# Mutating an antibody Fv against a LysR family regulator

The target was a LysR family transcriptional regulator from Burkholderiales.

Target sequence, possibly a single domain: MELRHLRYFVAVAEELNFRRAAERVHIDQTPLSRTIRDLEEQWGVTLFVRAPRRLELTPAGIKLLVHARSLLIRLERTRCQVPPVCKHAS

Starting Fv, numbered sequentially along each chain: VH: QVQLVQSGAEVKKPGASVKLSCKASGFTFTDYVMSWVRQAPGQGLEWMGEIDPEEGETNYAQKFQGRVTITADTSTSTAYMELSSLRSEDTAVYYCARNGEVSKPGSKGIVYYYFDSWGQGTLVTVSS VL: DIQMTQSPSSLSASVGDKVTITCHASQGIYTGVAWYQQKPGKAPKPLIYATDKLASGVPSRFSGGGSGADYTLTISSLQPEDFATYYCQQRENGVFTFGQGTKVEIK

Co-folded model of the target and the binder:
């Protein structure tokens, strides 16, 4: 699992829509959807369910979202320490 | 002024079907998912399924899969629920309800669901 | 499906009493619970959503809380109009489930 795939997951989880998430991370919807499916298969979990009107996170998806955000925040803080180059993202 | 007005009581024999209606007013019908929830006499609440009226997409509770059909007519702002192969244990009050969705600040991606408006209920009695 | 078990199934209380109703989920949940009040012959009425937020027009004597598998509804000072049946509700994996209900009766 690459850091990029975690960023893709977070985009889908926050948008609850593959098209909007794909726009946000600047890739096509098909490779985004494939990346999520591959992640689910690799881990043996379902992260999203399709419900009328939108995607929904499963319990496993919500757990991953909470941890993924924490990891991405910690990564950004580490990059700021070495060297101290920070974008606004904080 | 959100209102959900349901069709009248029904009496059915085992093996028949029933189709109930729920007319919405006071909001944009296609903006909300609509659910059906039933309550047998002296019992609790049981969710049956839901529909997105805009696309017609449905999601049914496993217990009712194969017997329930939920539809919507956007031209009349009316949701429908049809239950087939009725049994005596299907005797209940049937409610339509509008799905409410909220997010908390700082919890993007987590949606909290509830039923923010309910119809008055329709009694369906199944007896031989 | 996640089963929601309420405790107690019924209780008797006097006006002015503090009442606490619990709802236990069969596994930990992340999308919170909602609470409903139902009087005989009436549709349920939303009281609490997102675990701890009051629905429109609900008096401040009602409060909700909890996390994980355990959730509560509290009525800080019971009023005559609060004698009813109360239900908790959750949704995860695209499925709504309700607790079996708690009947609050006049002592």
């Amino acid at each position: 699992m690459e850091l990029r795939h975690l960023r893709y997951f977070v985009a889908v989880a926050e948008e609850l829509n593959f098209r909007r998430a794909a726009e946000r991370v600047h890739i096509d919807q098909t490779p985004l959807s494939r990346t999520i499916r591959d992640l689910e298969e690799q881990w043996g979990v379902t992260l999203f369910v399709r419900a009328p009107r939108r995607l929904e996170l499963t319990p496993a998806g919500i757990k991953l979202l909470v941890h993924a955000r924490s990891l991405l925040i910690r990564l950004e803080r580490t990059r700021c320490q070495v060297p101290p180059v920070c974008k606004h993202a904080s | 002024q959100v209102q959900l007005v349901q069709s009248g009581a029904e009496v059915k024999k085992p093996g028949a079907s029933v189709k109930l209606s729920c007319k919405a007013s006071g909001f944009t019908f296609t903006d909300y998912v609509m659910s059906w929830v039933r309550q047998a006499p002296g019992q609790g609440l049981e969710w049956m399924g839901e529909i997105d009226p805009e696309e017609g997409e449905t999601n049914y509770a496993q217990k009712f899969q194969g017997r329930v059909t939920i539809t919507a007519d956007t031209s009349t702002s009316t949701a429908y629920m049809e239950l087939s192969s009725l049994r005596s244990e299907d005797t209940a009050v049937y409610y339509c309800a509008r799905n409410g969705e909220v997010s908390k600040p700082g919890s993007k991606g987590i949606v909290y669901y509830y039923f923010d408006s309910w119809g008055q209920g329709t009694l369906v009695t199944v007896s031989s | 499906d996640i089963q929601m078990t309420q405790s107690p199934s019924s209780l008797s209380a006097s006006v002015g009493d503090k009442v606490t109703i619990t709802c236990h989920a069969s596994q930990g949940i992340y999308t919170g619970v909602a609470w409903y009040q139902q009087k005989p012959g009436k549709a349920p009425k939303p009281l609490i959503y997102a675990t701890d937020k009051l629905a429109s027009g609900v008096p401040s004597r009602f409060s909700g809380g909890g996390s994980g598998a355990d959730y509560t509804l509290t009525i800080s000072s019971l009023q005559p109009e609060d004698f009813a049946t109360y239900y908790c509700q959750q949704r995860e994996n695209g499925v709504f489930t309700f607790g079996q209900g708690t009947k609050v009766e006049i002592k």

All structures and binding effects described here were inferred by computation, not observed in experiments.

## Design 1: heavy-chain p.Glu101Tyr and p.Lys108Gly

Against the starting Fv, the variant with heavy-chain p.Glu101Tyr and p.Lys108Gly lost heavily on predicted affinity. Both positions lay in CDR-H3. Glu101 had formed a salt bridge with target Arg54, which neutral tyrosine could not replace. Lys108 had rested against target Glu14 and made a backbone hydrogen bond to target Arg69, although its charge lay near the similarly positive target Arg24. The variant could not be placed reliably on the target, and the starting Fv remained the working design.

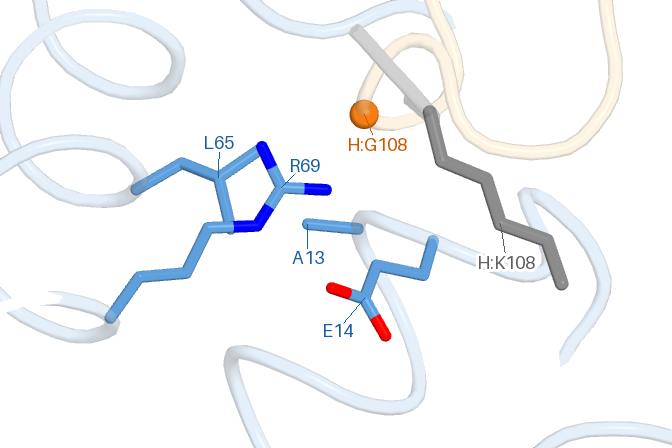
Heavy-chain p.Lys108Gly, with the old side chain in gray, the new in orange, and target Ala13, Glu14, Leu65 and Arg69 in blue. The close-ups each come from a single predicted structure, whose polar contacts are dashed; the text goes by what most predictions agree on, which may be fewer bonds.

## Design 2: heavy-chain p.Lys108Ser and light-chain p.Tyr30Trp

When heavy-chain p.Lys108Ser and light-chain p.Tyr30Trp were tried, modelled binding dropped sharply. Tyr30, in CDR-L1, had lain against Pro59, Ile62 and Lys63 of a target helix. Tryptophan may have been too bulky there, or serine a poor support for CDR-H3, but no dependable complex emerged to distinguish these possibilities.

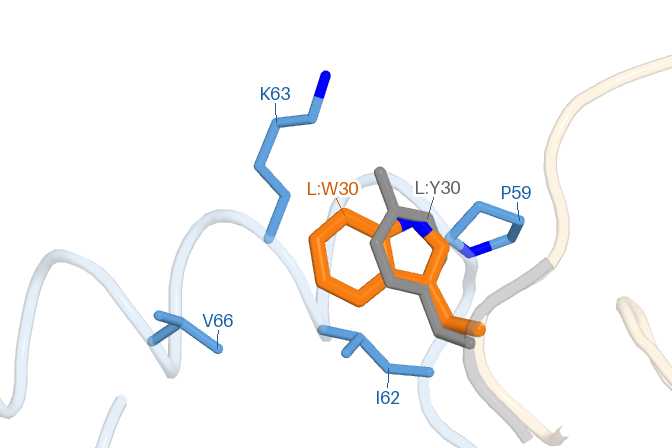
Light-chain p.Tyr30Trp beside target Pro59, Ile62, Lys63 and Val66.

## Design 3: heavy-chain p.Asp52Asn and p.Lys108Pro

With heavy-chain p.Asp52Asn and p.Lys108Pro in place, the Fv was predicted to outbind the working design. In CDR-H2, Asn52 gave up the aspartate's salt bridge and packing with target Arg53, but stayed against target Pro52 and hydrogen-bonded to its backbone. An amide can donate such a bond, whereas a carboxylate cannot. Heavy-chain Val33 lost its contact with the same proline.

Pro108 preserved the contacts with target Glu14 and Arg69 while removing the positive charge near target Arg24, and its ring may also have stiffened the loop. Either mutation could have supplied the gain, and both entered the working design.

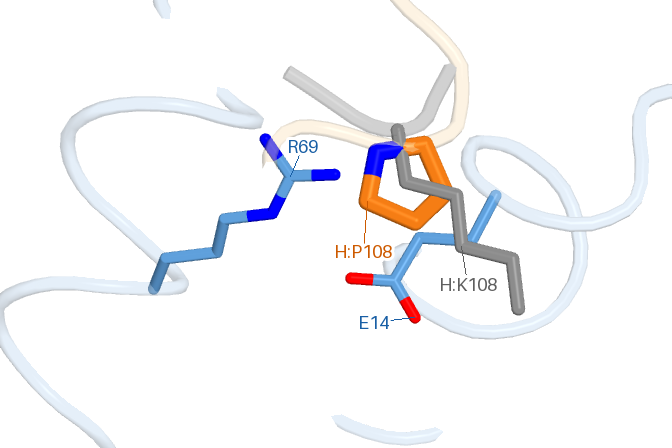
Heavy-chain p.Lys108Pro beside target Glu14 and Arg69.

## Design 4: heavy-chain p.Val33Leu and light-chain p.Tyr30Phe

The model indicated that heavy-chain p.Val33Leu with light-chain p.Tyr30Phe greatly weakened the interface. Val33, in CDR-H1, had contacted target Arg53, while Tyr30 had covered the target helix around Ile62. The changes merely added a carbon and removed a hydroxyl, yet no credible binding arrangement was found, leaving the loss unexplained.

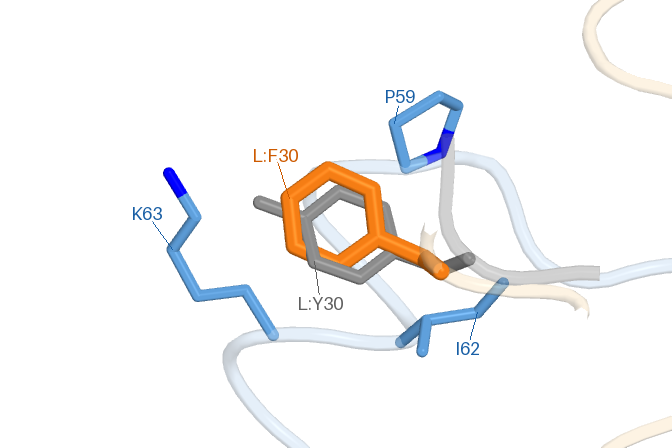
Light-chain p.Tyr30Phe beside target Pro59, Ile62 and Lys63.

## Design 5: heavy-chain p.Ile110Thr and light-chain p.Asn93Phe

Against the working design, the variant with heavy-chain p.Ile110Thr and light-chain p.Asn93Phe lost on predicted affinity. In CDR-L3, Asn93 had only grazed target Val49, Thr58 and Pro59, whereas phenylalanine settled against the latter two. Heavy-chain Tyr113 also gained a hydrogen bond to target Glu56. In CDR-H3, however, Ile110 had packed against target Ile62, which the smaller, polar threonine scarcely reached. That hydrophobic loss may have outweighed the gains.

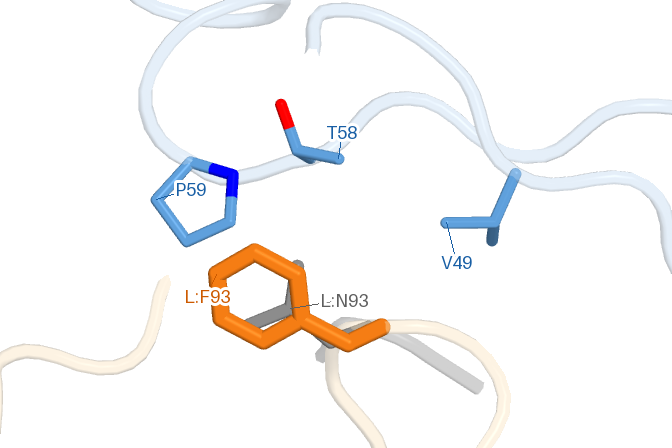
Light-chain p.Asn93Phe beside target Val49, Thr58 and Pro59.

## Design 6: heavy-chain p.Gly109Asp and light-chain p.Tyr30Phe

Heavy-chain p.Gly109Asp was tried with light-chain p.Tyr30Phe, and computed binding fell. Phe30 retained the tyrosine's contacts. Gly109 had brushed target Ala13, Glu14, Leu16 and Leu57; the aspartate instead formed a salt bridge with target Arg69. Heavy-chain Tyr113 gained hydrogen bonds to target Arg54 and Glu56, but heavy-chain Pro108 lost its hold on target Glu14 and Arg69. The new salt bridge may therefore have come at the cost of a better loop arrangement.

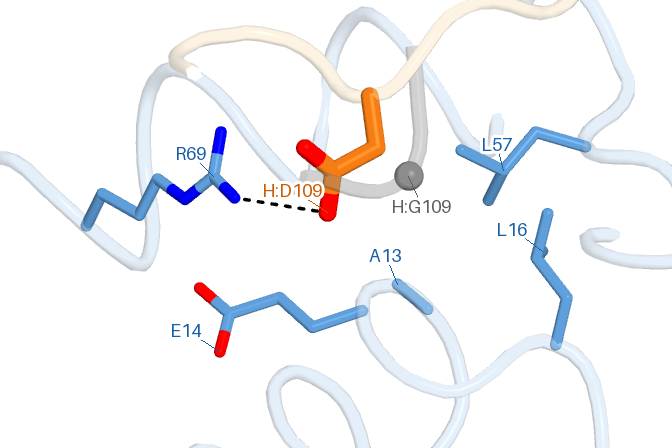
Heavy-chain p.Gly109Asp among target Ala13, Glu14, Leu16, Leu57 and Arg69.

## Design 7: heavy-chain p.Asn52Asp and p.Pro108Gly

With heavy-chain p.Asn52Asp and p.Pro108Gly in place, the Fv was predicted to fall far short of the working design. The pair removed the amide that bonded to target Pro52 and the ring beside target Glu14, and the binding geometry became uncertain. This variant differed from the starting Fv only by Gly108, suggesting that a flexible residue without a side chain suited the position poorly.

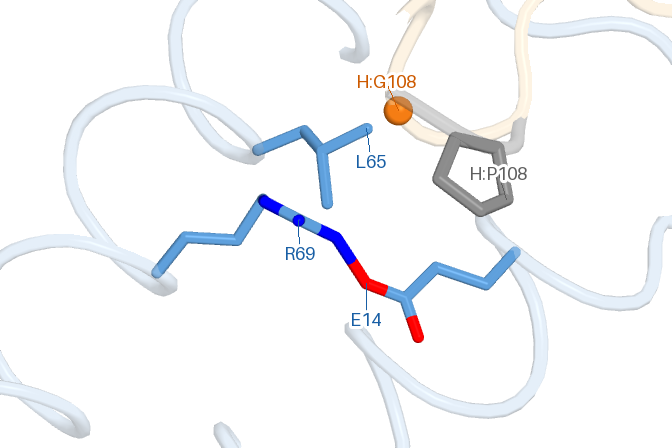
Heavy-chain p.Pro108Gly beside target Glu14, Leu65 and Arg69.

## Design 8: heavy-chain p.Pro108Ala and p.Ile110Arg

According to the model, heavy-chain p.Pro108Ala and p.Ile110Arg severely weakened the interface. Alanine lifted the proline's backbone restraint near target Glu14 and Arg69, and arginine put a long, charged side chain where isoleucine had met target Ile62. Either could have unsettled CDR-H3, although no trustworthy structure showed how.

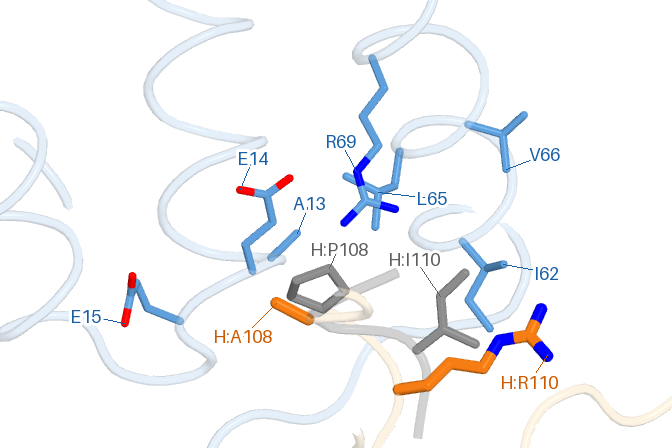
Heavy-chain p.Pro108Ala and p.Ile110Arg with target residues including Glu14, Ile62 and Arg69.

## Design 9: heavy-chain p.Glu101Tyr and p.Pro108Phe

Compared with the working design, the variant with heavy-chain p.Glu101Tyr and p.Pro108Phe lost by a wide margin on predicted affinity. As in design 1, the acidic partner of target Arg54 was removed, this time while a bulky ring replaced the compact proline beside target Glu14. New contacts could not be assigned, and neither mutation could be blamed alone.

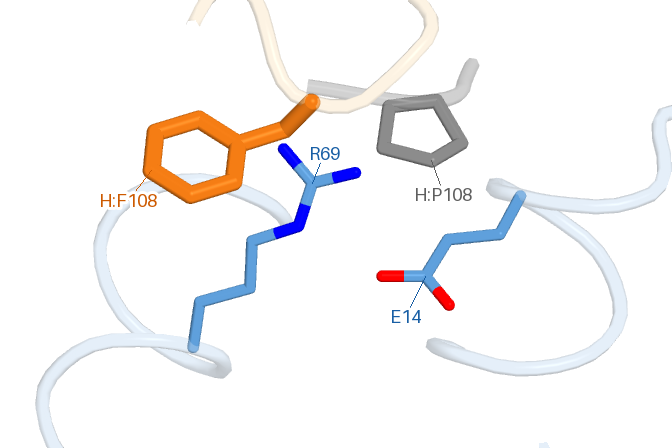
Heavy-chain p.Pro108Phe, overlaid on the earlier design's pose, beside target Glu14 and Arg69.

## Design 10: heavy-chain p.Ser107Phe and light-chain p.Thr31Glu

When heavy-chain p.Ser107Phe and light-chain p.Thr31Glu were tried, modelled binding fell steeply. Ser107 had hardly reached target Arg69, whereas phenylalanine lay across target Leu65, Val66 and Arg69. Heavy-chain Asn52, Gly106 and Ile110 gained contacts too.

In CDR-L1, however, Thr31 had skimmed target Ile62, and its replacement brought a negative charge near target Glu56. Heavy-chain Tyr113 lost its packing against that glutamate, heavy-chain Pro108 its bond to target Arg69, and light-chain Tyr30 its contact with target Ile62. Repulsion and displaced contacts plausibly cost more than the added packing returned.

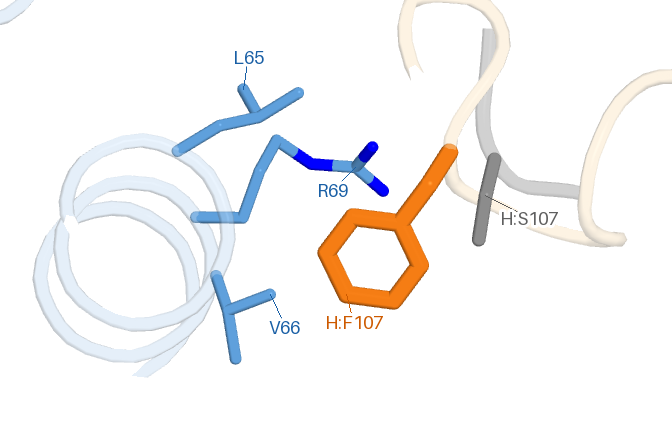
Heavy-chain p.Ser107Phe beside target Leu65, Val66 and Arg69.

## Design 11: heavy-chain p.Glu50Phe and p.Glu57Ala

Carrying heavy-chain p.Glu50Phe and p.Glu57Ala, the Fv was expected to bind far more weakly than the working design. Both CDR-H2 glutamates had packed around target Pro52, a reminder that charged residues also contribute shape. Enlarging one and shortening the other may have spoiled that fit, though the variant's placement was too uncertain to tell.

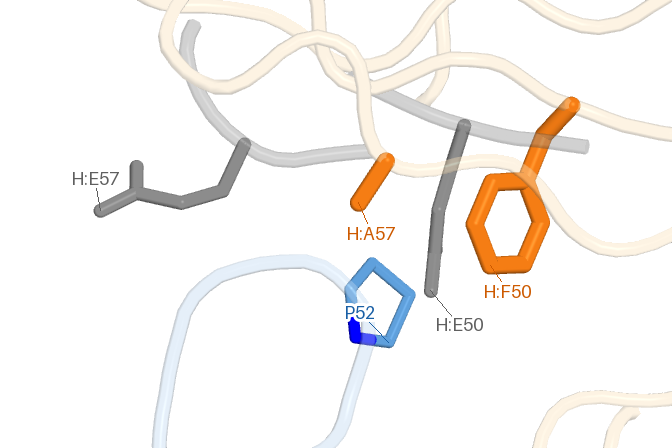
Heavy-chain p.Glu50Phe and p.Glu57Ala beside target Pro52.

## Design 12: heavy-chain p.Ser107Asp and p.Pro108Met

The model indicated that heavy-chain p.Ser107Asp and p.Pro108Met weakened the interface greatly. Local contacts did not explain this: Asp107, like the serine, only grazed target Arg69, and Met108 kept the proline's interactions. Farther away, light-chain Tyr30 gained a hydrogen bond to target Lys63, while heavy-chain Glu57 and Asn59 parted from target Pro52. The changes in CDR-H3 may thus have shifted the seating of CDR-H2.

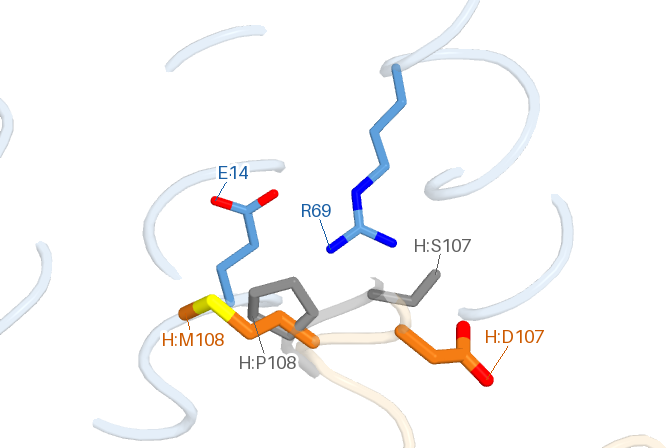
Heavy-chain p.Ser107Asp and p.Pro108Met beside target Glu14 and Arg69.

## Design 13: heavy-chain p.Thr30Ser and p.Tyr113Phe

Against the working design, the variant with heavy-chain p.Thr30Ser and p.Tyr113Phe lost heavily on computed affinity. Thr30, in CDR-H1, had made only glancing contact with target Arg53, while Tyr113, in CDR-H3, had leaned against target Glu56. The tyrosine hydroxyl may have suited that polar neighborhood, but without a reliable complex this remained conjecture.

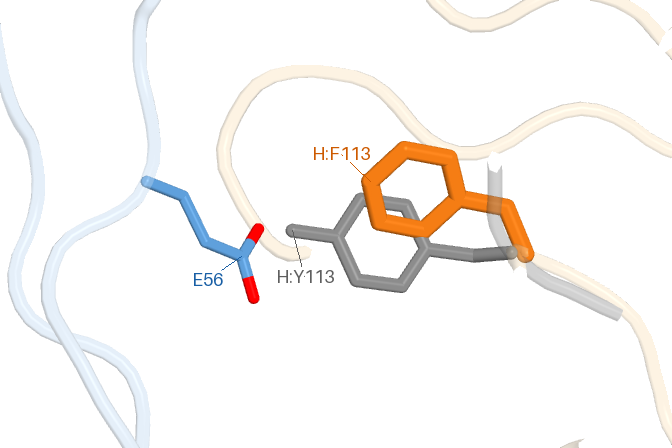
Heavy-chain p.Tyr113Phe, overlaid on the earlier design's pose, beside target Glu56.

## Design 14: heavy-chain p.Glu101Asp and light-chain p.Tyr30Phe

Heavy-chain p.Glu101Asp was tried with light-chain p.Tyr30Phe, and predicted binding dropped sharply. No well-defined complex resulted. Aspartate kept the charge but may have been too short to reach target Arg54. Phe30 had also appeared in two earlier losing designs, however, so removal of the tyrosine hydroxyl beside the target helix could have contributed.

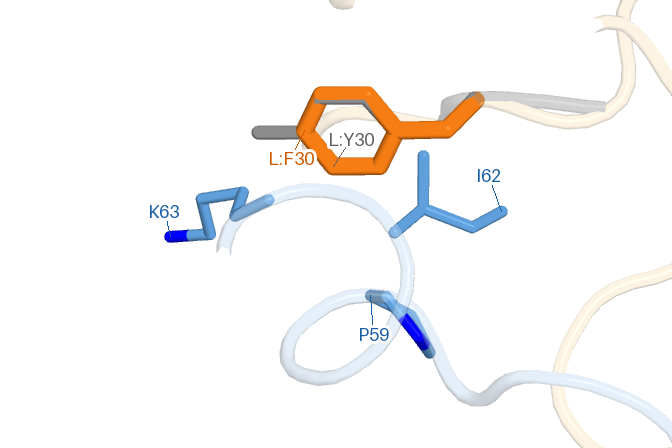
Light-chain p.Tyr30Phe, overlaid on the earlier design's pose, beside target Pro59, Ile62 and Lys63.

## Design 15: light-chain p.Tyr30Leu and p.Asn93Tyr

With light-chain p.Tyr30Leu and p.Asn93Tyr in place, the Fv appeared in the model to outbind the working design. Leu30 maintained the packing against target Pro59, Ile62 and Lys63, so those contacts did not require an aromatic ring. Tyr93 turned the asparagine's marginal contact into packing against target Thr58 and Pro59. Phenylalanine had done likewise in design 5, which added to the suspicion that heavy-chain Thr110 caused that earlier loss. Neither new mutation was tested alone, and both were carried forward.

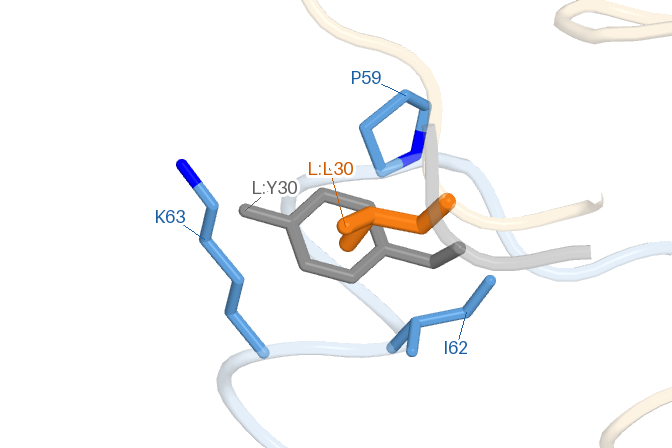
Light-chain p.Tyr30Leu beside target Pro59, Ile62 and Lys63.

## Design 16: heavy-chain p.Val102Ile and light-chain p.Glu92Gln

According to the model, heavy-chain p.Val102Ile with light-chain p.Glu92Gln strengthened the interface. The contacts offered no explanation. Neither valine nor isoleucine at this CDR-H3 position touched the target consistently, and Gln92, in CDR-L3, lay against target Pro59 as the glutamate had. Better packing within the loop or removal of a negative charge might have helped. Both mutations joined the working design.

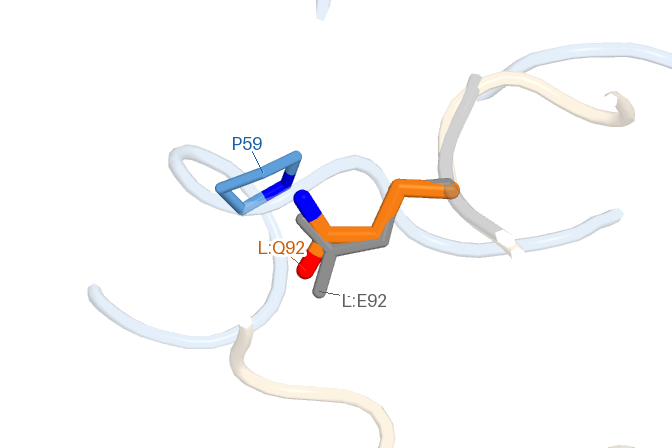
Light-chain p.Glu92Gln beside target Pro59.

## Design 17: heavy-chain p.Thr58Trp and p.Pro108His

Set against the working design, the variant with heavy-chain p.Thr58Trp and p.Pro108His lost by a large margin on predicted affinity. In CDR-H2, Trp58 made no more than the threonine's faint contact with target Pro52. His108 kept the backbone bond to target Arg69 but packed against that arginine instead of target Glu14. Heavy-chain Tyr113 gained hydrogen bonds to target Arg54 and Glu56, which apparently could not offset the missing proline, the added tryptophan, or both.

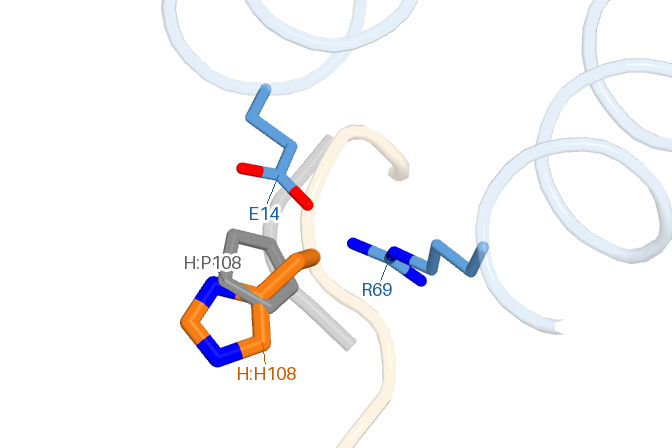
Heavy-chain p.Pro108His beside target Glu14 and Arg69.

## Design 18: heavy-chain p.Glu101Leu and p.Tyr113Pro

When heavy-chain p.Glu101Leu and p.Tyr113Pro were tried, computed binding fell far below that of the working design. Leucine could not sustain the salt bridge with target Arg54. Proline removed the aromatic ring beside target Glu56 and may have distorted CDR-H3. The model found no convincing orientation for the Fv, and neither mutation was kept.

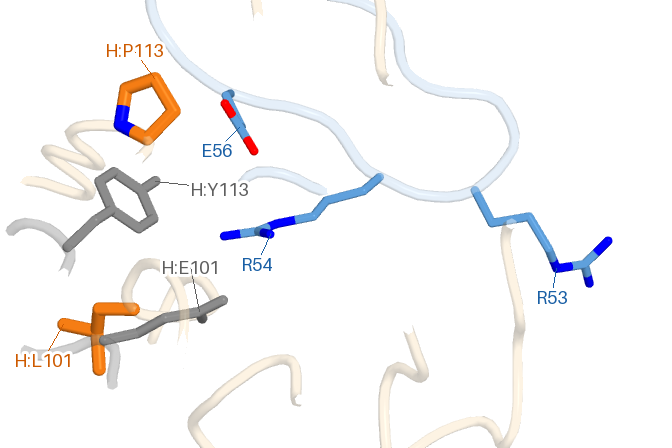
Heavy-chain p.Glu101Leu and p.Tyr113Pro beside target Arg53, Arg54 and Glu56.

## The final design

Design 16 was the best overall, with far better predicted binding than the starting Fv and an interface modelled with moderate confidence. It carried heavy-chain p.Asp52Asn, p.Val102Ile and p.Lys108Pro, together with light-chain p.Tyr30Leu, p.Glu92Gln and p.Asn93Tyr.

Final sequence: VH: QVQLVQSGAEVKKPGASVKLSCKASGFTFTDYVMSWVRQAPGQGLEWMGEINPEEGETNYAQKFQGRVTITADTSTSTAYMELSSLRSEDTAVYYCARNGEISKPGSPGIVYYYFDSWGQGTLVTVSS VL: DIQMTQSPSSLSASVGDKVTITCHASQGILTGVAWYQQKPGKAPKPLIYATDKLASGVPSRFSGGGSGADYTLTISSLQPEDFATYYCQQRQYGVFTFGQGTKVEIK

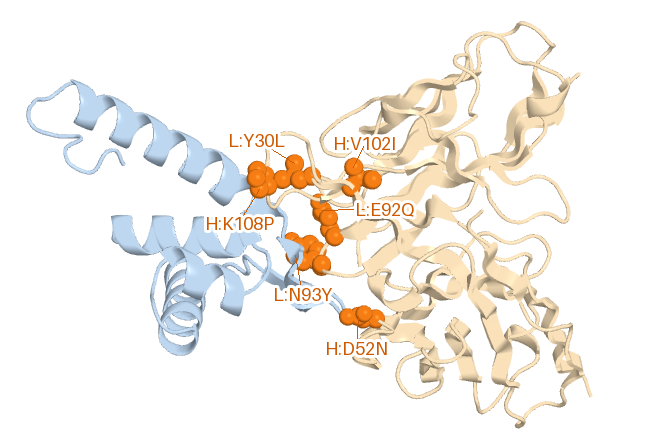
The whole final complex, with the target in pale blue, the Fv in pale orange, and side chains that differ from the start as orange spheres.

## What the predictions favored

Because mutations came in pairs, preferences at single positions remained inferences. Around the target's Pro52–Arg53 loop, the predictions favored a close fit from heavy-chain Val33, Glu50, Glu57 and Asn59, with a backbone hydrogen bond from Asp31 and an amide at position 52 of the same chain. The target's charged strand residues were best met by opposite charges: heavy-chain Glu101 for Arg54, and light-chain Arg91, accompanied by heavy-chain Tyr113, for Glu56.

On the target helices, the favored residues were proline at heavy-chain 108, beside target Glu14 and Arg69, and aliphatic side chains at heavy-chain 110 and light-chain 30, against target Ile62. Light-chain Gln92 and Tyr93 supplied a neutral amide and an aromatic ring around target Pro59.

The predictions disfavored designs that replaced heavy-chain Glu101, Pro108 or Tyr113, made heavy-chain 110 polar or charged, reshaped the glutamates around target Pro52, or brought an acid near target Glu56. New contacts did not improve predicted binding in the designs that gave up established ones with target Glu14 or Ile62.